The target was a mycothiol-dependent maleylpyruvate isomerase metal-binding domain-containing protein from Actinomycetota: MTRSGGLTVTEAASAEPAVALLSEEWQAIAHLGAAIDDKDWDLPSECPGWSVKDLVSHMIGTERSLMGEPAPFEAPPAEHVRNPVGAANEAWVAARRAVPAPDVLAEFSDVTGRRLEQLRKMPPGRWEEVGPSPVGQVPYREFMAVRAMDCWVHEQDMRIATGRPGHMDGPVAELAMRRIASAMPYVVAKKAAAADGSVVRFELLKSPIAQVGVVVRHGRGTSQDDVADPTAEIQMDAELFWRLGCGRVSGDAALDAGIVGLRGDLDLAARVVRNMAFMI

The starting design was a 67-residue minibinder: MTYEVDDEDGDIVVEIFYDDGSSSEYTIYDDDGNFYSSHYDKYTNTIIVRKYDEYGEYIDAVYIPAK

Predicted structure:
């Protein structure tokens, strides 16, 4: 009888949930990249000015920057660049445009492997340190959760561009969907101008999260996992939800295509859909 | 377990209900009219409440462990 070699290759595991999330996400991207046909690496993504290969180069650049490398300074200007963070992102991307896709993918695996080693050795106190991030001054653990969500969104950009759907369940997909959903109190109460007493329920199909409920009181929104007696309901696939939230599709386009189910207060529901583009 | 989030005179009250009939309560004081997102994270057994300012920008999070 041959026993399977039940030994896992183990390293000292960090107690921080973000390490496992980043490990899962970076592995998913590497696996996807290995499956993408050579000709498809130059396909445009829904991120303006970036191909499928450029998305991977961007993620490489972000991790190299977090390891202390300066951005390349010779990147040419680009029309889609609007701020200093975008300029740094474009520099990392432009520096790799002449690099063959297999080499970019190999670099991704090397860089993310080195980042995981660094994160696994990080002292527990460093995870609590508040510092700068794309979402403001936050503990390092929160910054790394944002990194995992950003990478998942770019994985989904790659999947849409190449026609390879997947990874819509599990811990990283749930994290990403929850963080996009966290903008819905503001979207509903402020951007859609929902009246006090409004209760909006999102029903998300084929999704790691089934519902998000927003209650409006005192001119502000508060969300929770479930709500009773919604005044408006909005039903859509999880893919549409994150694409609307991240500005990949306009709310008007989604409504015109008839791919959003609306019930109850239809004017409010439509205003919410039209205003969902919160994260870009 | 289940939980509810209420807006009580401008403060956010999170109430947790357990299967044994017990409950607990947490209050987040808010004089500024901030926006809140909450959810139960089953992987850490924690209610995570994220706070956003009047412009929709993230401020911080409160982590409420469930028992």
């Amino acid at each position: 009888m041959t026993r399977s070699g039940g030994l896992t290759v183990t390293e000292a595991a960090s107690a921080e949930p973000a390490v496992a999330l980043l490990s899962e996400e970076w592995q998913a991207i590497a696996h996807l990249g290995a499956a993408i046909d050579d000709k498809d690496w130059d396909l445009p993504s829904e991120c303006p000015g970036w191909s499928v290969k450029d998305l991977v180069s961007h993620m490489i650049g972000t991790e190299r920057s977090l390891m202390g490398e300066p951005a390349p300074f010779e990147a040419p200007p680009a029309e889609h660049v609007r701020n200093p963070v975008g300029a740094a992102n474009e520099a990392w991307v432009a520096a790799r445009r002449a690099v063959p896709a297999p080499d970019v993918l190999a670099e991704f695996s090397d860089v993310t492997g080195r980042r995981l080693e660094q994160l696994r050795k990080m002292p527990p106190g460093r995870w609590e340190e508040v510092g700068p991030s794309p979402v403001g001054q936050v503990p390092y653990r929160e910054f790394m959760a944002v990194r995992a969500m950003d990478c998942w969104v770019h994985e989904q950009d790659m999947r849409i561009a190449t026609g390879r759907p997947g990874h819509m369940d599990g811990p990283v997909a749930e994290l990403a969907m929850r963080r996009i959903a966290s903008a819905m109190p503001y979207v509903v109460a402020k951007k859609a101008a929902a009246a006090d007493g409004s209760v909006v329920r999102f029903e998300l199909l084929k999704s790691p999260i089934a519902q998000v409920g927003v209650v409006v009181r005192h001119g502000r929104g508060t969300s929770q996992d479930d709500v009773a007696d919604p005044t408006a309901e909005i039903q859509m696939d999880a893919e549409l939800f994150w694409r609307l939230g991240c500005g990949r599709v306009s709310g008007d386009a989604a409504l015109d295509a008839g791919i959003v189910g609306l019930r109850g207060d239809l004017d409010l529901a439509a205003r919410v859909v039209r205003n969902m583009a919160f994260m870009i | 377990m289940t939980y509810e989030v209420d807006d009580e005179d401008g403060d956010i009250v999170v109430e947790i209900f357990y299967d044994d009939g017990s409950s607990s309560e947490y209050t987040i004081y808010d004089d500024d009219g901030n926006f809140y997102s909450s959810h139960y994270d089953k992987y850490t057994n924690t209610i995570i409440v994220r706070k956003y300012d009047e412009y929709g920008e993230y401020i911080d999070a409160v982590y409420i462990p469930a028992k």

The site combined an exposed target strand, Arg220 to Gln224, with a helical face running from Pro171 to Lys190 and a patch around Glu142. The binder's fourth strand paired with that target strand. All structures and binding outcomes described here were computed, not measured.

We began with D7N+N34T+K42P. Binder Asp7 and Lys42 formed salt bridges with target Arg220 and Glu174, respectively, and the Asn34 backbone hydrogen-bonded to Arg220. The combination was predicted to be strongly deleterious, and no reliable pose emerged. Losing charge pairs may have mattered, but the substitutions were not tested separately.

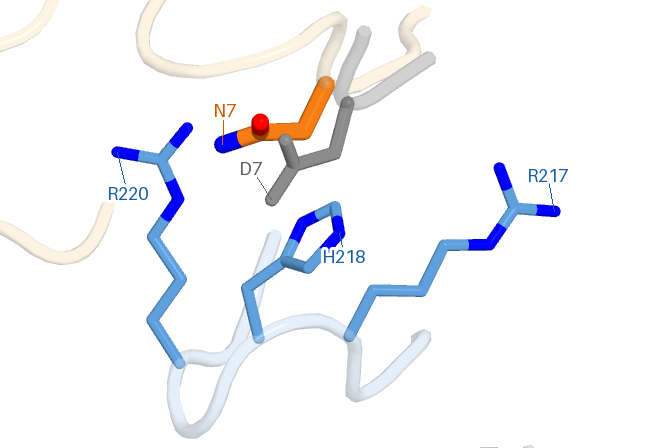
D7N overlaid on the starting pose near target Arg217, His218 and Arg220, with the old side chain gray, the new one orange and target residues blue. These views use one predicted model apiece and draw its polar contacts as dashes; only those that persist from model to model count as bonds in the text.

Next came G10T+R50K+G56W. The binder's Gly10 backbone bonded to target Arg220, Arg50 paired with Glu142, and Gly56 grazed Tyr186 and Phe278. This step was computed to be highly unfavorable, leaving the binder without a clear placement. Loop glycines often adopt shapes that other residues resist, which offered one possible explanation.

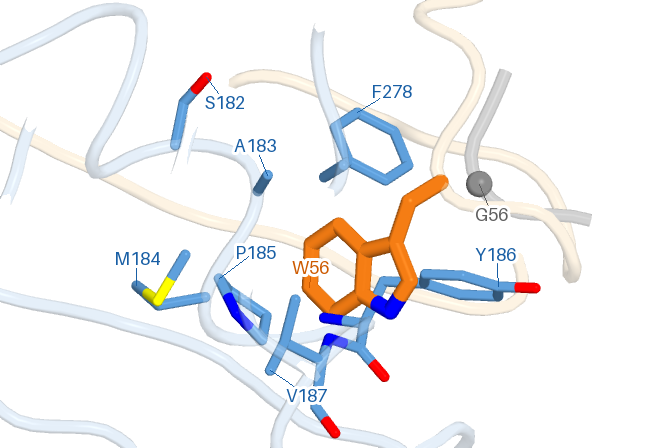
G56W overlaid on the starting pose near target Pro185, Tyr186 and Phe278.

G10A+F35A+H39K revisited Gly10 and changed two binder strand residues: Phe35, nestled against target Pro185, Tyr186, Ala189 and Lys190, and His39, resting on Arg178. It was expected to reduce affinity sharply, and the pose became uncertain. Removing a large nonpolar ring and placing lysine beside an arginine were both plausible costs.

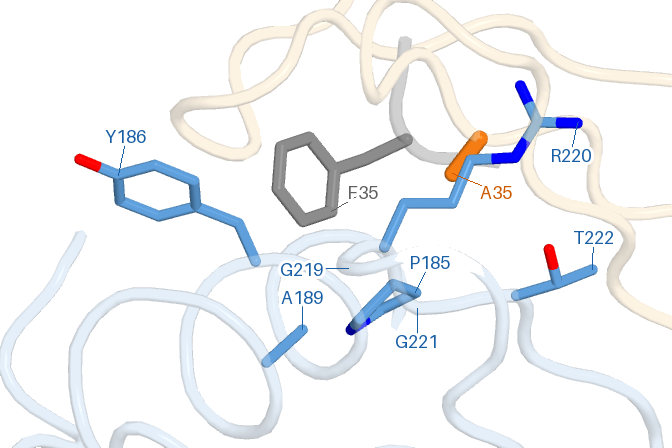
F35A overlaid on the starting pose near target Pro185, Tyr186 and Ala189.

E8K changed a residue in the binder's first strand that had no lasting target contact. It was predicted to be strongly beneficial and became the current lead. Lys8 made no lasting contact either, and hydrogen bonds from binder Ser37 to target Ser223 and from Glu54 to Lys190 disappeared. The contacts did not explain the gain.

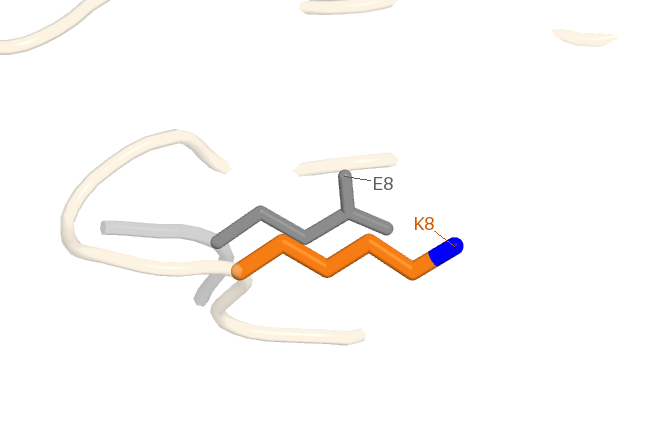
E8K, with no target residue close enough to be drawn.

G33I replaced a binder loop glycine that only brushed target Arg220. The result was computed to be very unfavorable, with no dependable pose. Since this substitution stood alone, the loop probably needed glycine's flexibility or small size.

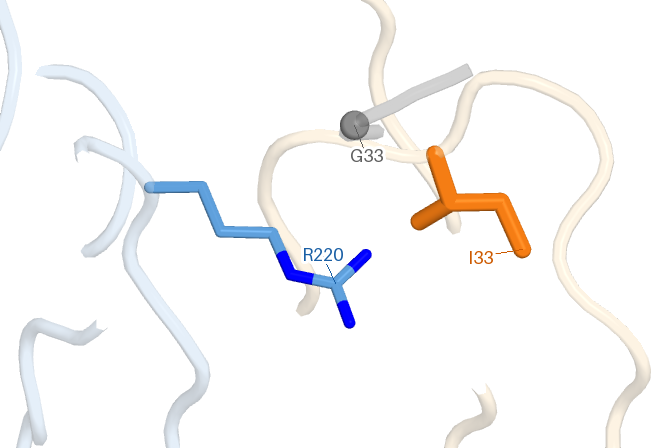
G33I overlaid on the current lead's pose near target Arg220.

In Y3H+S37Y+Y55K, binder Tyr3 had lain against target Gln224 and Asp225, Ser37 against Ser182 and Pro185, and the Tyr55 backbone had bonded to Tyr186. A large reduction in affinity was expected, and no convincing complex formed. Tyrosine at 37 might have crowded the helix, though any of the three could have contributed.

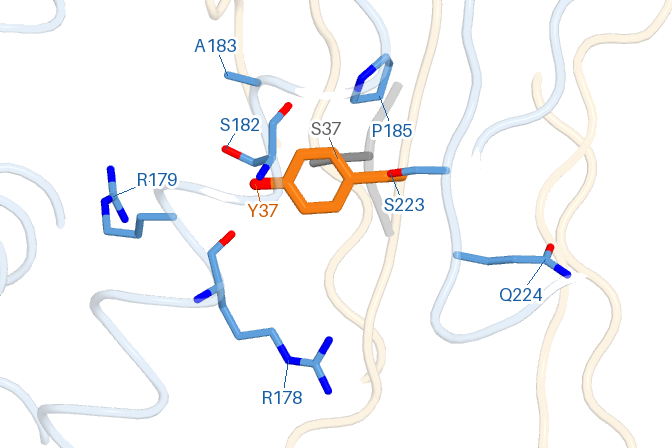
S37Y overlaid on the current lead's pose near target Ser182, Pro185 and Ser223.

D9L+G33W+F35K altered binder Asp9 and Gly33, which skimmed target His218 and Arg220, along with Phe35 on the helical face. It was predicted to be severely deleterious, and its placement was unresolved. Tryptophan fitted the suspected intolerance of bulk at 33, while lysine at 35 would have brought charge to a largely nonpolar patch beside Lys190.

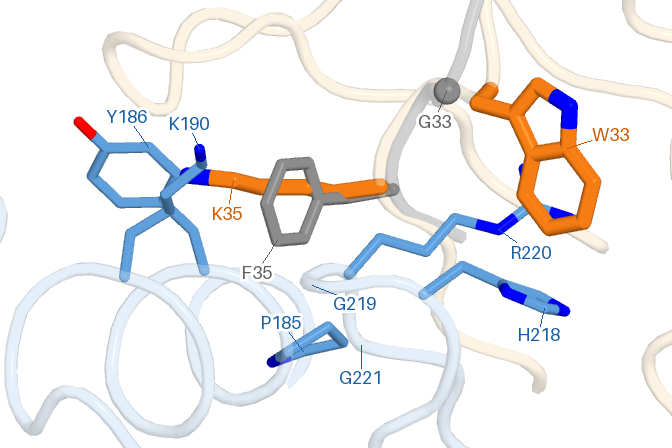
F35K and G33W overlaid on the current lead's pose near target Pro185, Tyr186, Lys190 and Arg220.

Y55D then addressed binder Tyr55 alone, whose backbone bonded to target Tyr186. It was computed to be unfavorable. Asp55 kept that bond and Glu54 regained its bond to Lys190, but binder Tyr43 stopped packing against Glu174. Nothing at the substituted position clearly accounted for the decline.

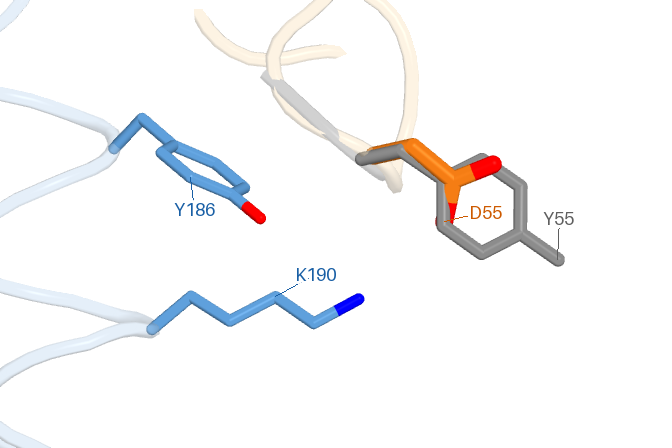
Y55D beside target Tyr186 and Lys190.

Binder Tyr52, changed in Y52V, both leaned on target Ser182 and hydrogen-bonded to it. This substitution was expected to reduce affinity greatly. Val52 touched Tyr186 instead, and despite some new contacts nearby, binder Tyr3 lost its hold on Gln224 and Asp225. Valine probably lacked the reach and hydroxyl needed to engage Ser182.

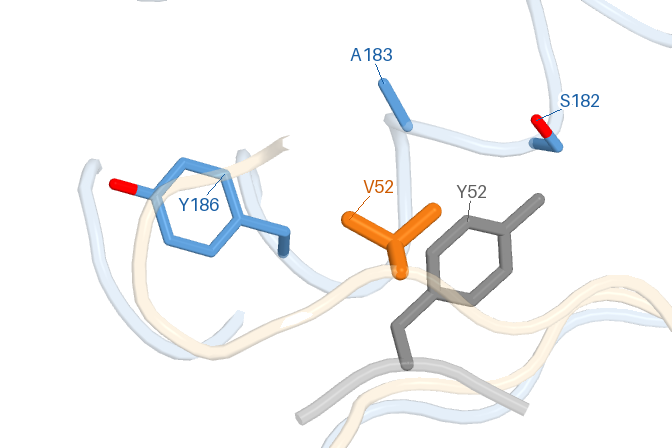
Y52V beside target Ser182, Ala183 and Tyr186.

Y43K replaced a binder ring that lay against target Pro171 and Glu174 and hydrogen-bonded to the latter. It was predicted to be strongly deleterious. Lys43 scarcely reached Pro171, and neighboring Lys42 lost its salt bridge to Glu174. The spot apparently suited a flat ring with a hydroxyl better than another positive charge.

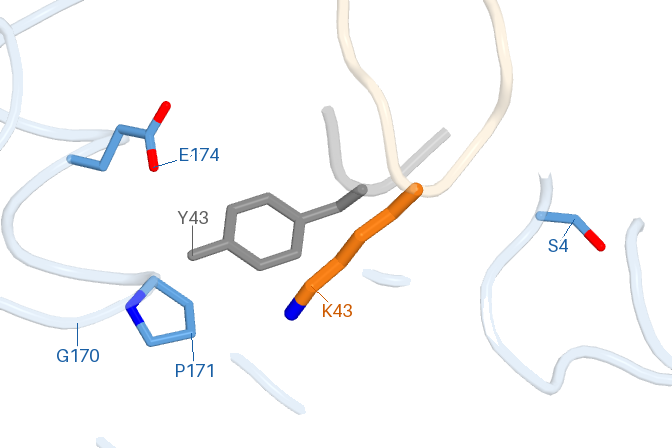
Y43K beside target Pro171 and Glu174.

We then came to N34P+E57Q+A66V. Of these binder residues, only Asn34 had a steady contact, its backbone bond to target Arg220. The set was computed to be favorable and became the current lead, retaining E8K. Pro34 made a main-chain hydrogen bond with target Gly221, Gln57 grazed Val135 and Gly136, and Val66 stayed clear. Proline may have stiffened the entry to the pairing strand, but its contribution was not isolated.

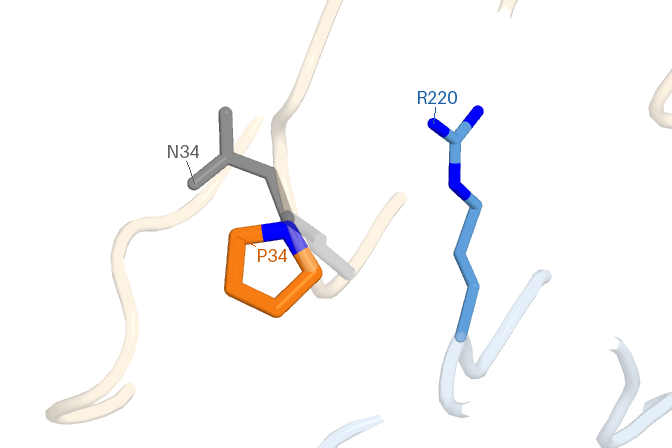
N34P beside target Arg220.

D53N changed a binder loop residue with no persistent target contact. It was predicted to be neutral, and the current lead stayed. Asn53 also remained off the interface, so its lost charge probably mattered little.

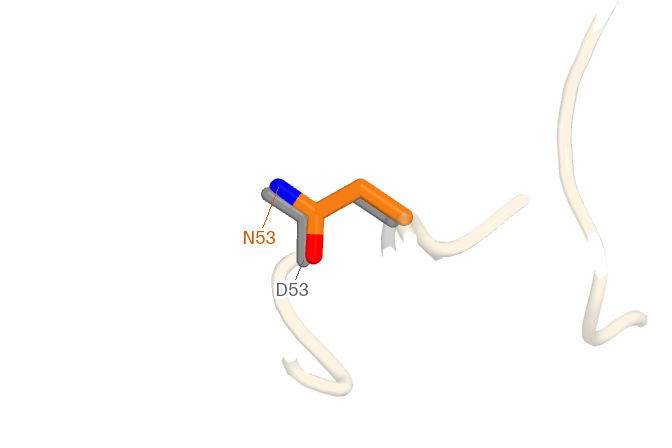
D53N, with no target residue near enough to be shown.

Y36R+D53N+Y55D combined two earlier substitutions with one at binder Tyr36, which rested on target Arg220 and Thr222 while pairing with the Gly221 and Ser223 backbone. Asp53 was still out of contact, and Tyr55 now only brushed Tyr186. The trio was expected to enhance affinity and became the current lead. Arg36 preserved the pairing and hydrogen-bonded to Thr222, despite the like charge of nearby Arg220, while Asp55 grazed Tyr186 and Lys190. The other two substitutions had not helped alone in earlier leads, which pointed toward Arg36 without proving it responsible.

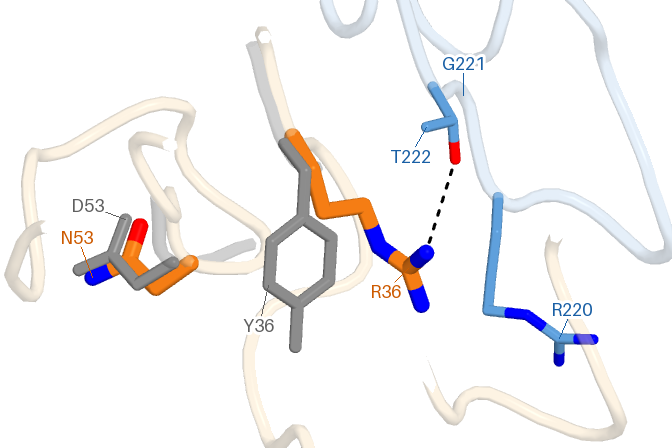
Y36R and D53N, with target Arg220, Gly221 and Thr222.

R36Q exchanged that binder arginine, with its bond to target Thr222, for a shorter, neutral residue. It was computed to be highly unfavorable. Gln36 kept the backbone pairing but, like tyrosine, merely packed against Thr222. Binder Val5 also stopped packing against Gln224, and Asp7 lost its backbone bond to Arg217. Arginine's hydrogen bond seemed to outweigh any repulsion from Arg220.

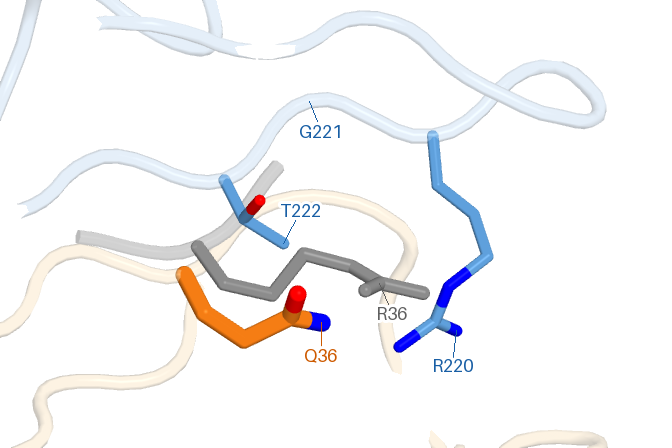
R36Q beside target Arg220, Gly221 and Thr222.

The best design carried E8K+N34P+Y36R+D53N+Y55D+E57Q+A66V and was predicted to bind far better than the start, with a confidently modelled interface: MTYEVDDKDGDIVVEIFYDDGSSSEYTIYDDDGPFRSSHYDKYTNTIIVRKYNEDGQYIDAVYIPVK

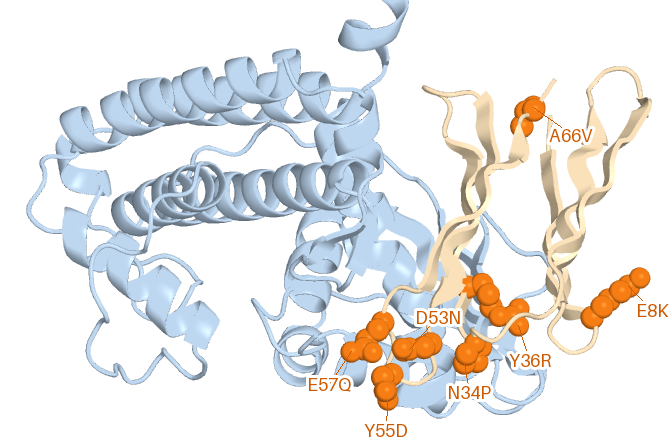
The final complex, with the target pale blue, the binder pale orange and side chains differing from the start as orange spheres.

Overall, the predictions favored a binder whose main chain, from 34 to 40, paired with target Gly221, Ser223 and Asp225. Single substitutions supported arginine at binder 36 for Thr222, tyrosine at 43 for Pro171 and Glu174, tyrosine at 52 for Ser182, glycine at 33 and, for unclear reasons, lysine at 8.

Evidence from combined changes more tentatively favored proline at 34, an aromatic ring at 35 against Pro185 and Tyr186, a small residue at 37, and salt bridges from binder Asp7, Lys42 and Arg50 to target Arg220, Glu174 and Glu142. The predictions argued against bulk at 33, glutamine at 36, lysine at 43 and valine at 52, and suggested caution in replacing the loop glycines at 10 and 56.